A minibinder for a NIPSNAP domain, change by change

The surface this binder covered had two parts: a helical face rich in alanine, leucine and glutamine, and an adjoining stretch of beta sheet, with a cluster of arginines where they met. It belonged to a NIPSNAP domain-containing protein from Pseudomonadota. Every structure here was computed, and every shift in binding is a prediction that was never measured.

The target sequence: MIVEERTYTCHAGKSLPYIRAYEAEGLAIQRPILGNLVGYFTTDIGTLNQVVHLWAYDSLADRAARRATLLQHPDWQAYAAKVQPFVLTQENRILVPAPFSPWADGPAY

The starting design, an 89-residue minibinder: SEAEDILEFVEKAFRRYIAAALKFLDKDFSEEVKEELKDPDVDLEEVGKRVAKELEEEAEKKGNLYIAEIAQDLKLFIILLAKVKEAAQ

Modelled complex:
């Protein structure tokens, strides 16, 4: 299992509009395709105007298939075109859960 | 074998991703890549690298962060494909 952390830095004042747009439209498209949304956050203290979201996948191959399906989805393409002006930068990291993480492989997970 | 099954799965996903990403690029370039992708033995890593470079240039030209995101994801697919090919040898 892997967890992808995606961090979008939005233009000043655009992180809440970005999250509202996602709640209204993007979530219903993206979540069924990517499968496992671990969490979706905005920064309160620290680097301002950031939206941080984490997605769990069975493997990088699972992520590859799901992200290909997402990119092919016409409703997602239309949604992404609407919200991309809110975003200034983006970055991601692929994380491997530590053995004590709730998302680590094992019977409890 | 399981390694060969995983490779086939990843190559299929990679081809799908490249094909979808071409929507954001110049039409003549896109048609050239679509023709290349018809070959089941095409060097997908080479094709993916060319497409990622074009996406980065297009993203900068248009100031479009979604296109930049597609380029970044494609680079991760290239790394994954290389690792899976190595494991399947």
């Amino acid at each position: 299992m892997i967890v992808e952390e995606r961090t979008y830095t939005c233009h000043a004042g655009k992180s809440l509009p970005y999250i509202r747009a996602y709640e209204a439209e993007g979530l219903a498209i993206q979540r069924p395709i990517l499968g496992n949304l671990v969490g979706y956050f905005t920064t309160d203290i620290g680097t301002l105007n950031q939206v941080v979201h984490l997605w769990a996948y069975d493997s990088l191959a699972d992520r590859a298939a799901r992200r290909a399906t997402l990119l092919q989805h016409p409703d997602w393409q239309a949604y992404a075109a609407k919200v991309q002006p809110f975003v200034l930068t983006q970055e991601n990291r692929i994380l491997v859960p530590a053995p004590f993480s709730p998302w680590a492989d094992g019977p409890a997970y | 074998s399981e390694a060969e099954d995983i490779l086939e799965f990843v190559e299929k996903a990679f081809r799908r991703y490249i094909a979808a990403a071409l929507k954001f690029l110049d039409k003549d370039f896109s048609e050239e890549v679509k023709e290349e992708l018809k070959d089941p033995d095409v060097d997908l890593e080479e094709v993916g690298k060319r497409v990622a470079k074009e996406l980065e240039e297009e993203a900068e030209k248009k100031g479009n962060l979604y296109i930049a995101e597609i380029a970044q994801d494609l680079k991760l697919f290239i790394i994954l494909l290389a690792k899976v090919k190595e494991a399947a040898q």

The binder used its first and fourth helices. On the first, F9, V10 and A13 lay against the target's alanines A61, A64 and A65, while R16, Y17, A20 and F24 covered the area around target A68, L71 and Q72. The fourth ran from target Q84 across the sheet to L60, bringing the binder's E69 and D73 up to the arginine cluster of R6, R63 and R67. A script chose the changes, and each candidate was made from and compared with the working design, meaning the best one so far.

The first candidate, R16T, was less likely to bind, by the model. The binder's arginine had lain along target A68 and Q72 and hydrogen-bonded to T69 and Q72. Threonine kept only the A68 contact, probably because it was too short to reach the polar partners. Binder E69 also lost its salt bridge to target R67.

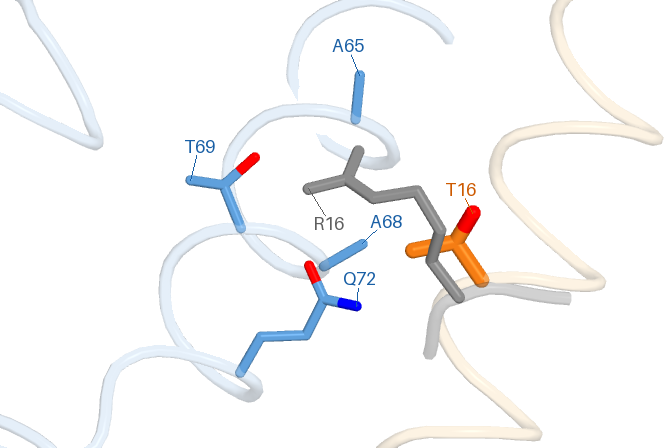
R16T, with the old side chain in gray, the new one in orange, and target A65, A68, T69 and Q72 in blue. In every panel, a dashed line is a polar contact in that particular model; the text goes by what most predictions agree on, which may be fewer bonds.

E31K/Y66F left predicted binding about the same. Position 31, on the binder's second helix, had no lasting contact with the target either way. On the fourth helix, phenylalanine kept the tyrosine's contacts with target A80 and Q84 and added L71, suggesting that the hydroxyl mattered little. The pair was not kept.

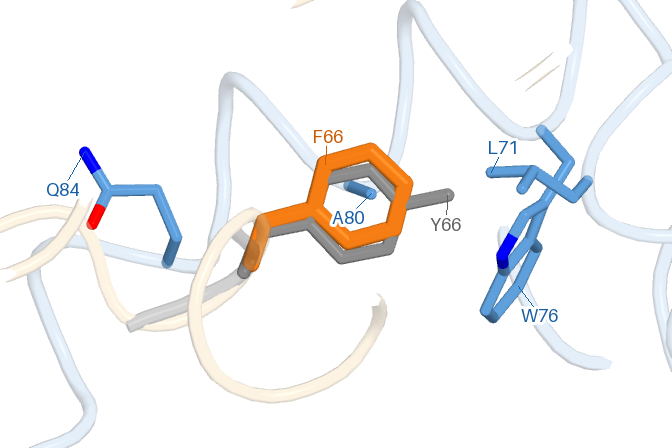
Y66F among target L71, W76, A80 and Q84.

A20V brought a large predicted loss. Valine met the same target residues as alanine, L71 and Q72, but further along the first helix F9, V10 and A13 each lost contact with a target alanine. The branched side chain may have propped the helix away from the surface. New contacts from binder Y66 to target L71 and W76 did not compensate.

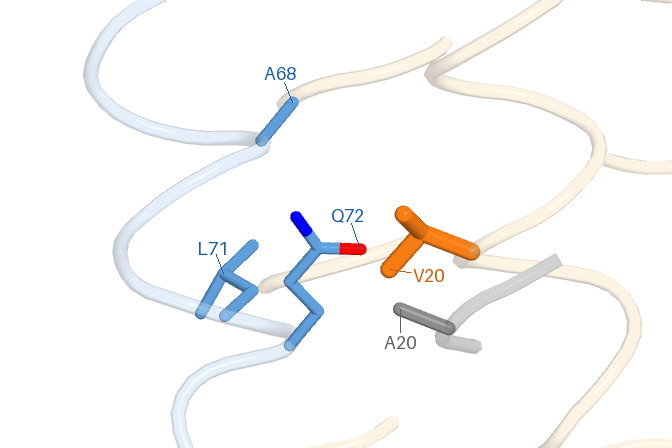
A20V beside target A68, L71 and Q72.

With R16I/Q72E, the model found the design much less likely to bind. Isoleucine only grazed target A68 and Q72 and offered none of the arginine's hydrogen bonds. The binder's own Q72, on the fourth helix, had brushed target Q90, and glutamate there found no regular partner. Binder A13 and Y66 also parted from target A64 and Q84, respectively. The loss could not be divided between the two changes.

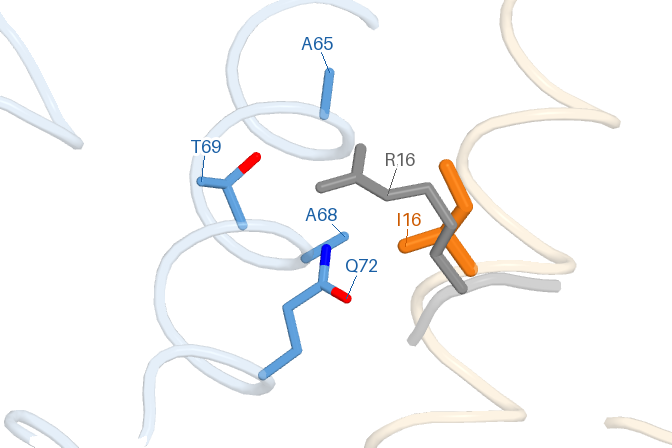
R16I near target A65, A68, T69 and Q72.

E69D/Q72M produced neither a predicted gain nor a loss. On the fourth helix, the shorter aspartate kept the salt bridges to target R6 and R67 but gave up a hydrogen bond to Y8, while methionine settled against target N92 in the sheet. These effects may have offset each other, or each been small. The starting sequence remained the working design.

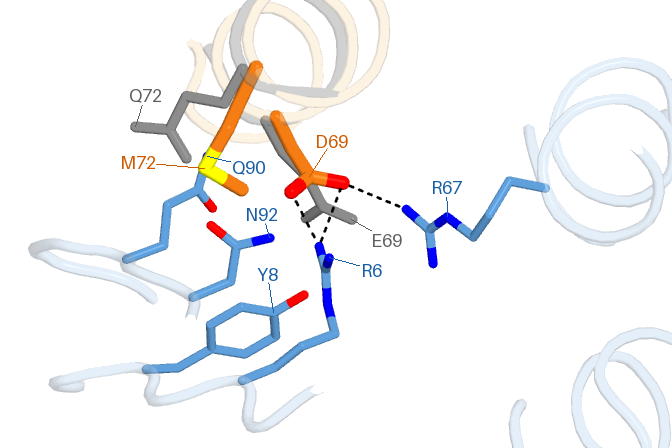
E69D/Q72M with target R6, Y8, R67, Q90 and N92.

L76I made the design more likely to bind, by the model. Leucine at this fourth-helix position had rested on target I94, whereas isoleucine leaned against R63, and binder L65 picked up a contact with target Q90. The two side chains are equal in size but branch at different points, so shape was the likely reason. I76 entered the working design.

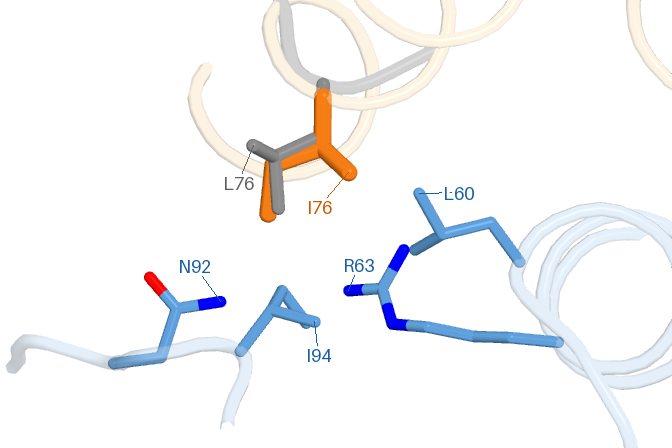
L76I surrounded by target L60, R63, N92 and I94.

R16I, now tried alone, gave a predicted loss. Like threonine, isoleucine touched target A68 but gave up the hydrogen bonds to T69 and Q72. A hydrophobic side chain apparently could not replace arginine's reach and polar tip.

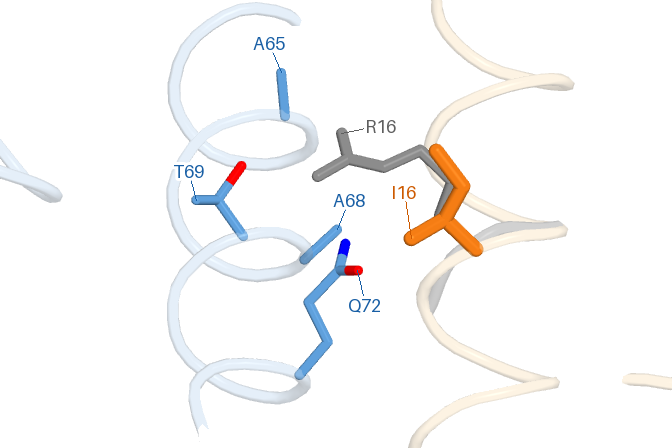
R16I alongside target A65, A68, T69 and Q72.

A68N made no real difference to the prediction and was set aside. The binder's A68, on the fourth helix, sat at the fringe of the interface, just within reach of target Q90. Asparagine made the same glancing contact, and its amide found no hydrogen bond on the target.

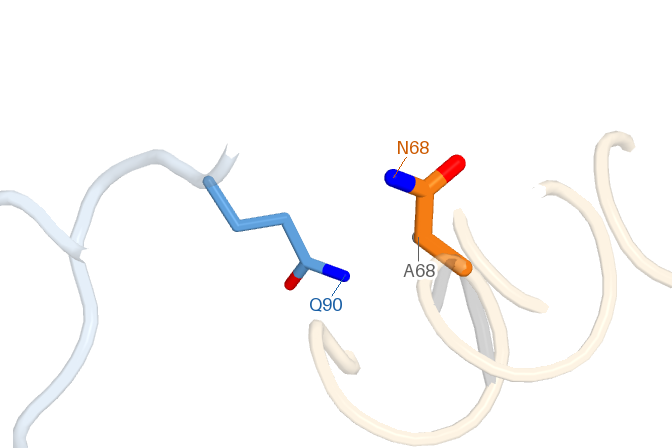
The binder's A68N next to target Q90.

For D73Q, the predicted loss was large. From the fourth helix, aspartate had formed salt bridges with target R6, R63 and R67. Neutral glutamine managed only a hydrogen bond to R63, and binder E69 no longer lay snugly against target R6. The change did remove a like-charge pairing with target E4, but attraction to the arginines seemed to be worth far more.

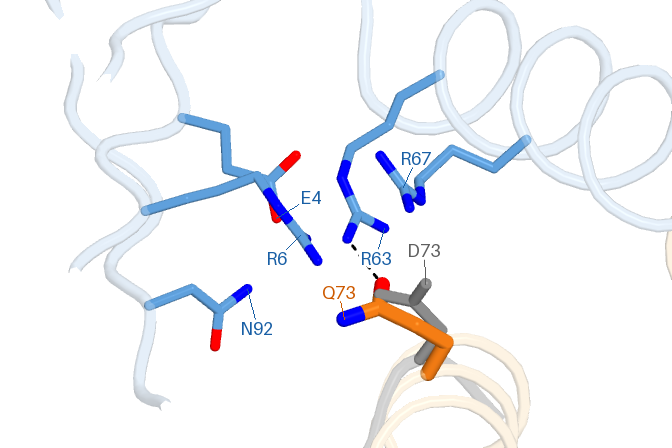
D73Q among target E4, R6, R63, R67 and N92.

Y17I/Q72S was far less likely to bind, according to the model. The first-helix tyrosine had spanned target R67, A68 and L71, and isoleucine no longer reached R67. Serine at binder position 72 kept only a faint touch on target N92, and binder F24, L65 and Y66 all shed contacts. Losing the broad ring was a plausible cause, though Y17I was never tried alone.

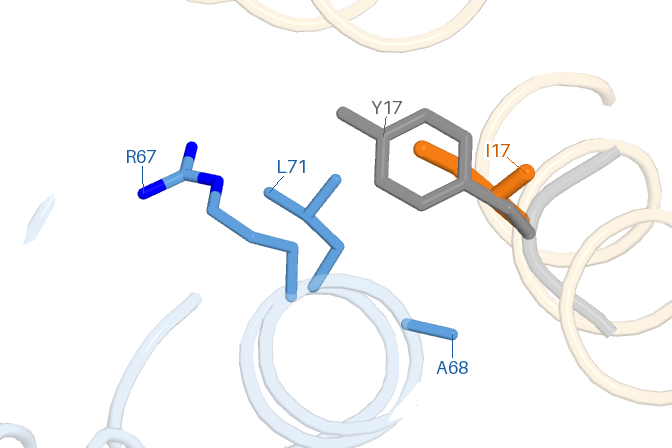
Y17I facing target R67, A68 and L71.

G63M led to a large predicted loss, which the contacts did little to explain. In the loop before the binder's fourth helix, both glycine and methionine only skimmed target Q84. Elsewhere, binder F24 left target Q77, while binder Q72 gained a hydrogen bond to target N92. Glycine allows backbone angles that strain other residues, and the loop may have needed that freedom.

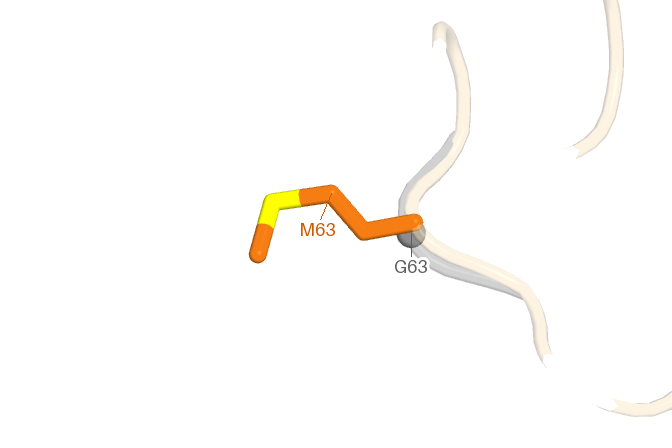
G63M in the binder, with no target residue near enough to be drawn.

V10L lowered the modelled likelihood of binding. Valine, on the first helix, had sat against target A61. The longer leucine lost that contact and only brushed A64, suggesting a poorer fit to the alanine patch despite its larger hydrophobic surface.

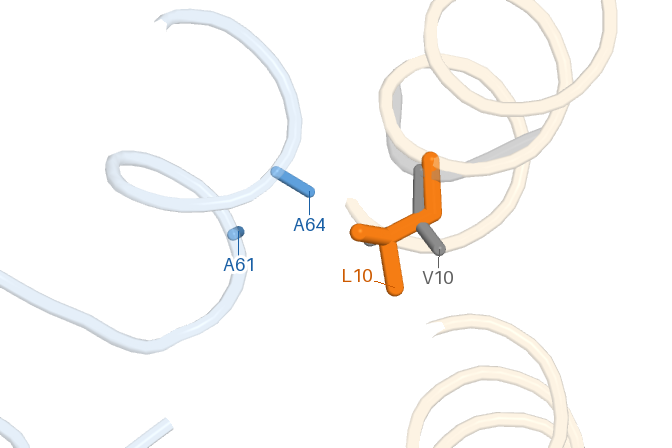
V10L near target A61 and A64.

R16T/K34L came out as a predicted loss. Position 34, on the binder's second helix, made no consistent target contact before or after. Threonine again held target A68 and lost the hydrogen bonds to T69 and Q72. Since R16T alone had fared similarly, it was the likelier cause.

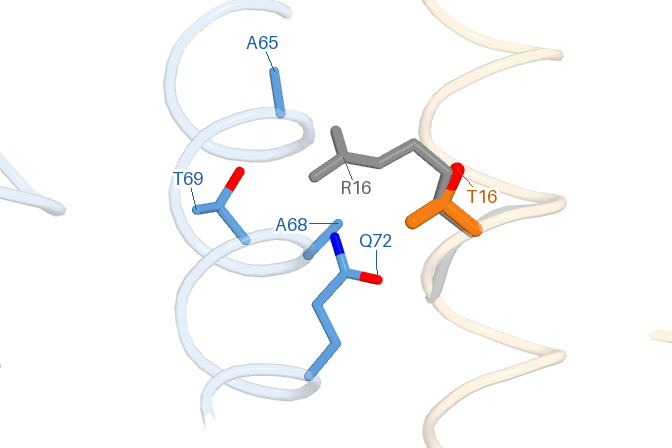
R16T beside target A65, A68, T69 and Q72.

Y66T left the design much less likely to bind, by the model. Tyrosine had covered target A80 and Q84, and with threonine the binder could not be placed reliably, so there were no new contacts to interpret. Given that phenylalanine had been tolerated, the ring appeared to be what counted. The working design still carried only L76I.

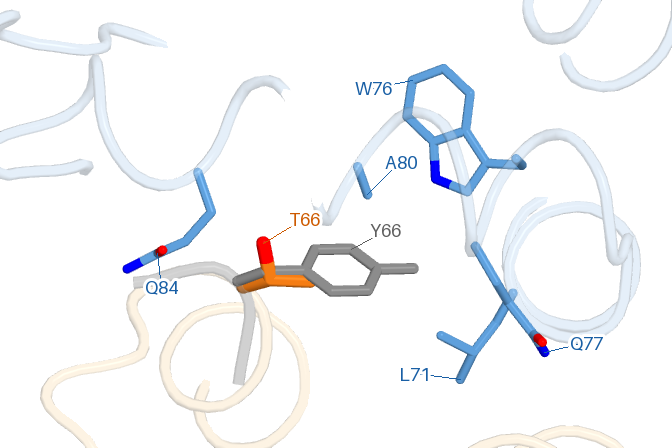
Y66T with target L71, W76, Q77, A80 and Q84.

A13V/L65T delivered a predicted gain. On the first helix, valine met target A64 and A65 as alanine had, with more hydrophobic surface to offer. At the start of the fourth, threonine gave up leucine's contacts with target T89 and Q90, kept V87 and the hydrogen bond from its own backbone to Q84, and added one to the backbone of Q84. Binder Y66 reached target W76, and binder R16 traded contact with target A68 for a hydrogen bond to the backbone of A65. Either change could have been responsible, and both were carried forward.

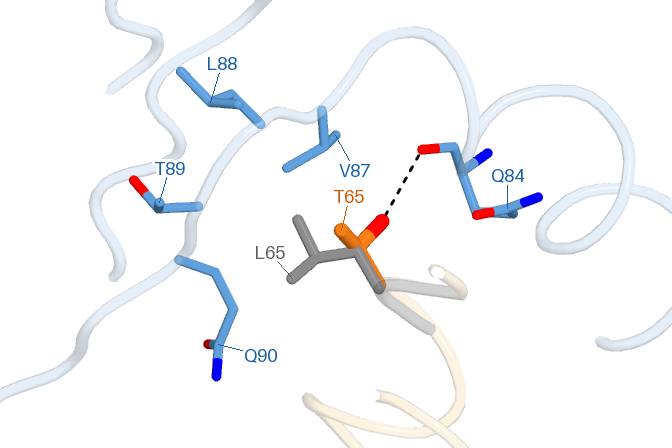
L65T along target Q84, V87, L88, T89 and Q90.

F77D was more likely to bind, by the model. Phenylalanine on the fourth helix had rested against target A64, while aspartate formed a salt bridge with R63. Nearby, binder E69 lost its salt bridge to target R67 but nestled against Y8 and Q90, and binder D73 gained a hydrogen bond to target N92. Another acid probably suited this positively charged area better than a hydrophobic ring did, and it was kept.

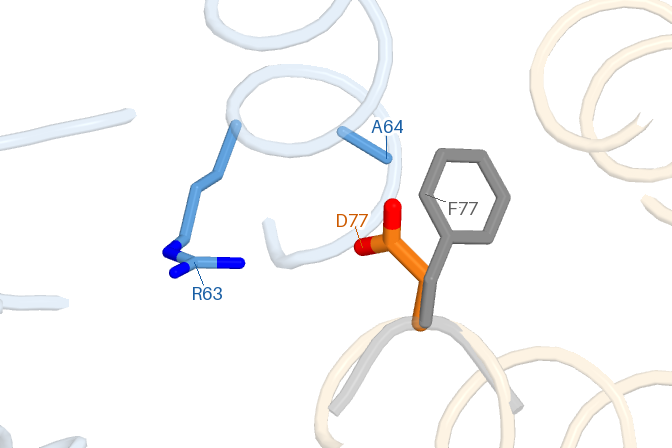
F77D beside target R63 and A64.

The best design overall combined A13V/L65T/L76I/F77D. It showed a large predicted gain over the start, and its interface was modelled with confidence.

Its sequence: SEAEDILEFVEKVFRRYIAAALKFLDKDFSEEVKEELKDPDVDLEEVGKRVAKELEEEAEKKGNTYIAEIAQDLKIDIILLAKVKEAAQ

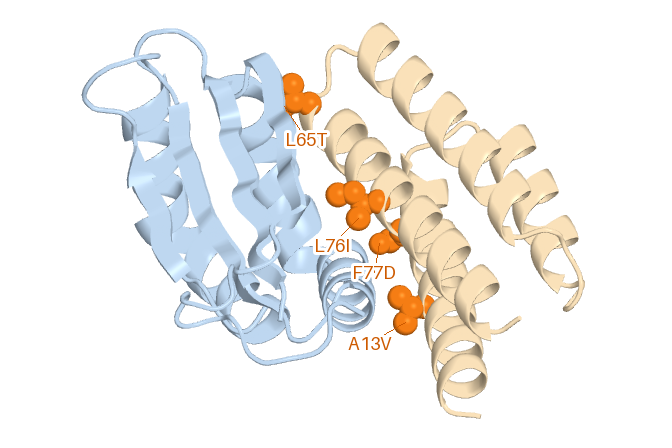
The whole final complex, with the target in pale blue, the binder in pale orange and the side chains of A13V/L65T/L76I/F77D as orange spheres.

Against this target, the predictions favored acidic side chains facing the arginine cluster. Binder D73 sat at its center, engaging target R6, R63 and R67, flanked by E69 at R6 and D77 at R63. Beside them, isoleucine was preferred to leucine at position 76, where it ended up touching both target R63 and I94. Near target Q84, the predictions favored an aromatic ring at binder position 66 and glycine at 63.

Along the target's helical face, they favored closely sized hydrophobic residues, with valine at binder position 10 and alanine at 20, together with a long, hydrogen-bonding arginine at 16 and probably the tyrosine at 17. The binder's V13 and T65 were favored as a pair. The changes to avoid, by the model, were neutralizing D73, shortening R16, removing the ring at 66, and adding bulk at 10, 20 or 63.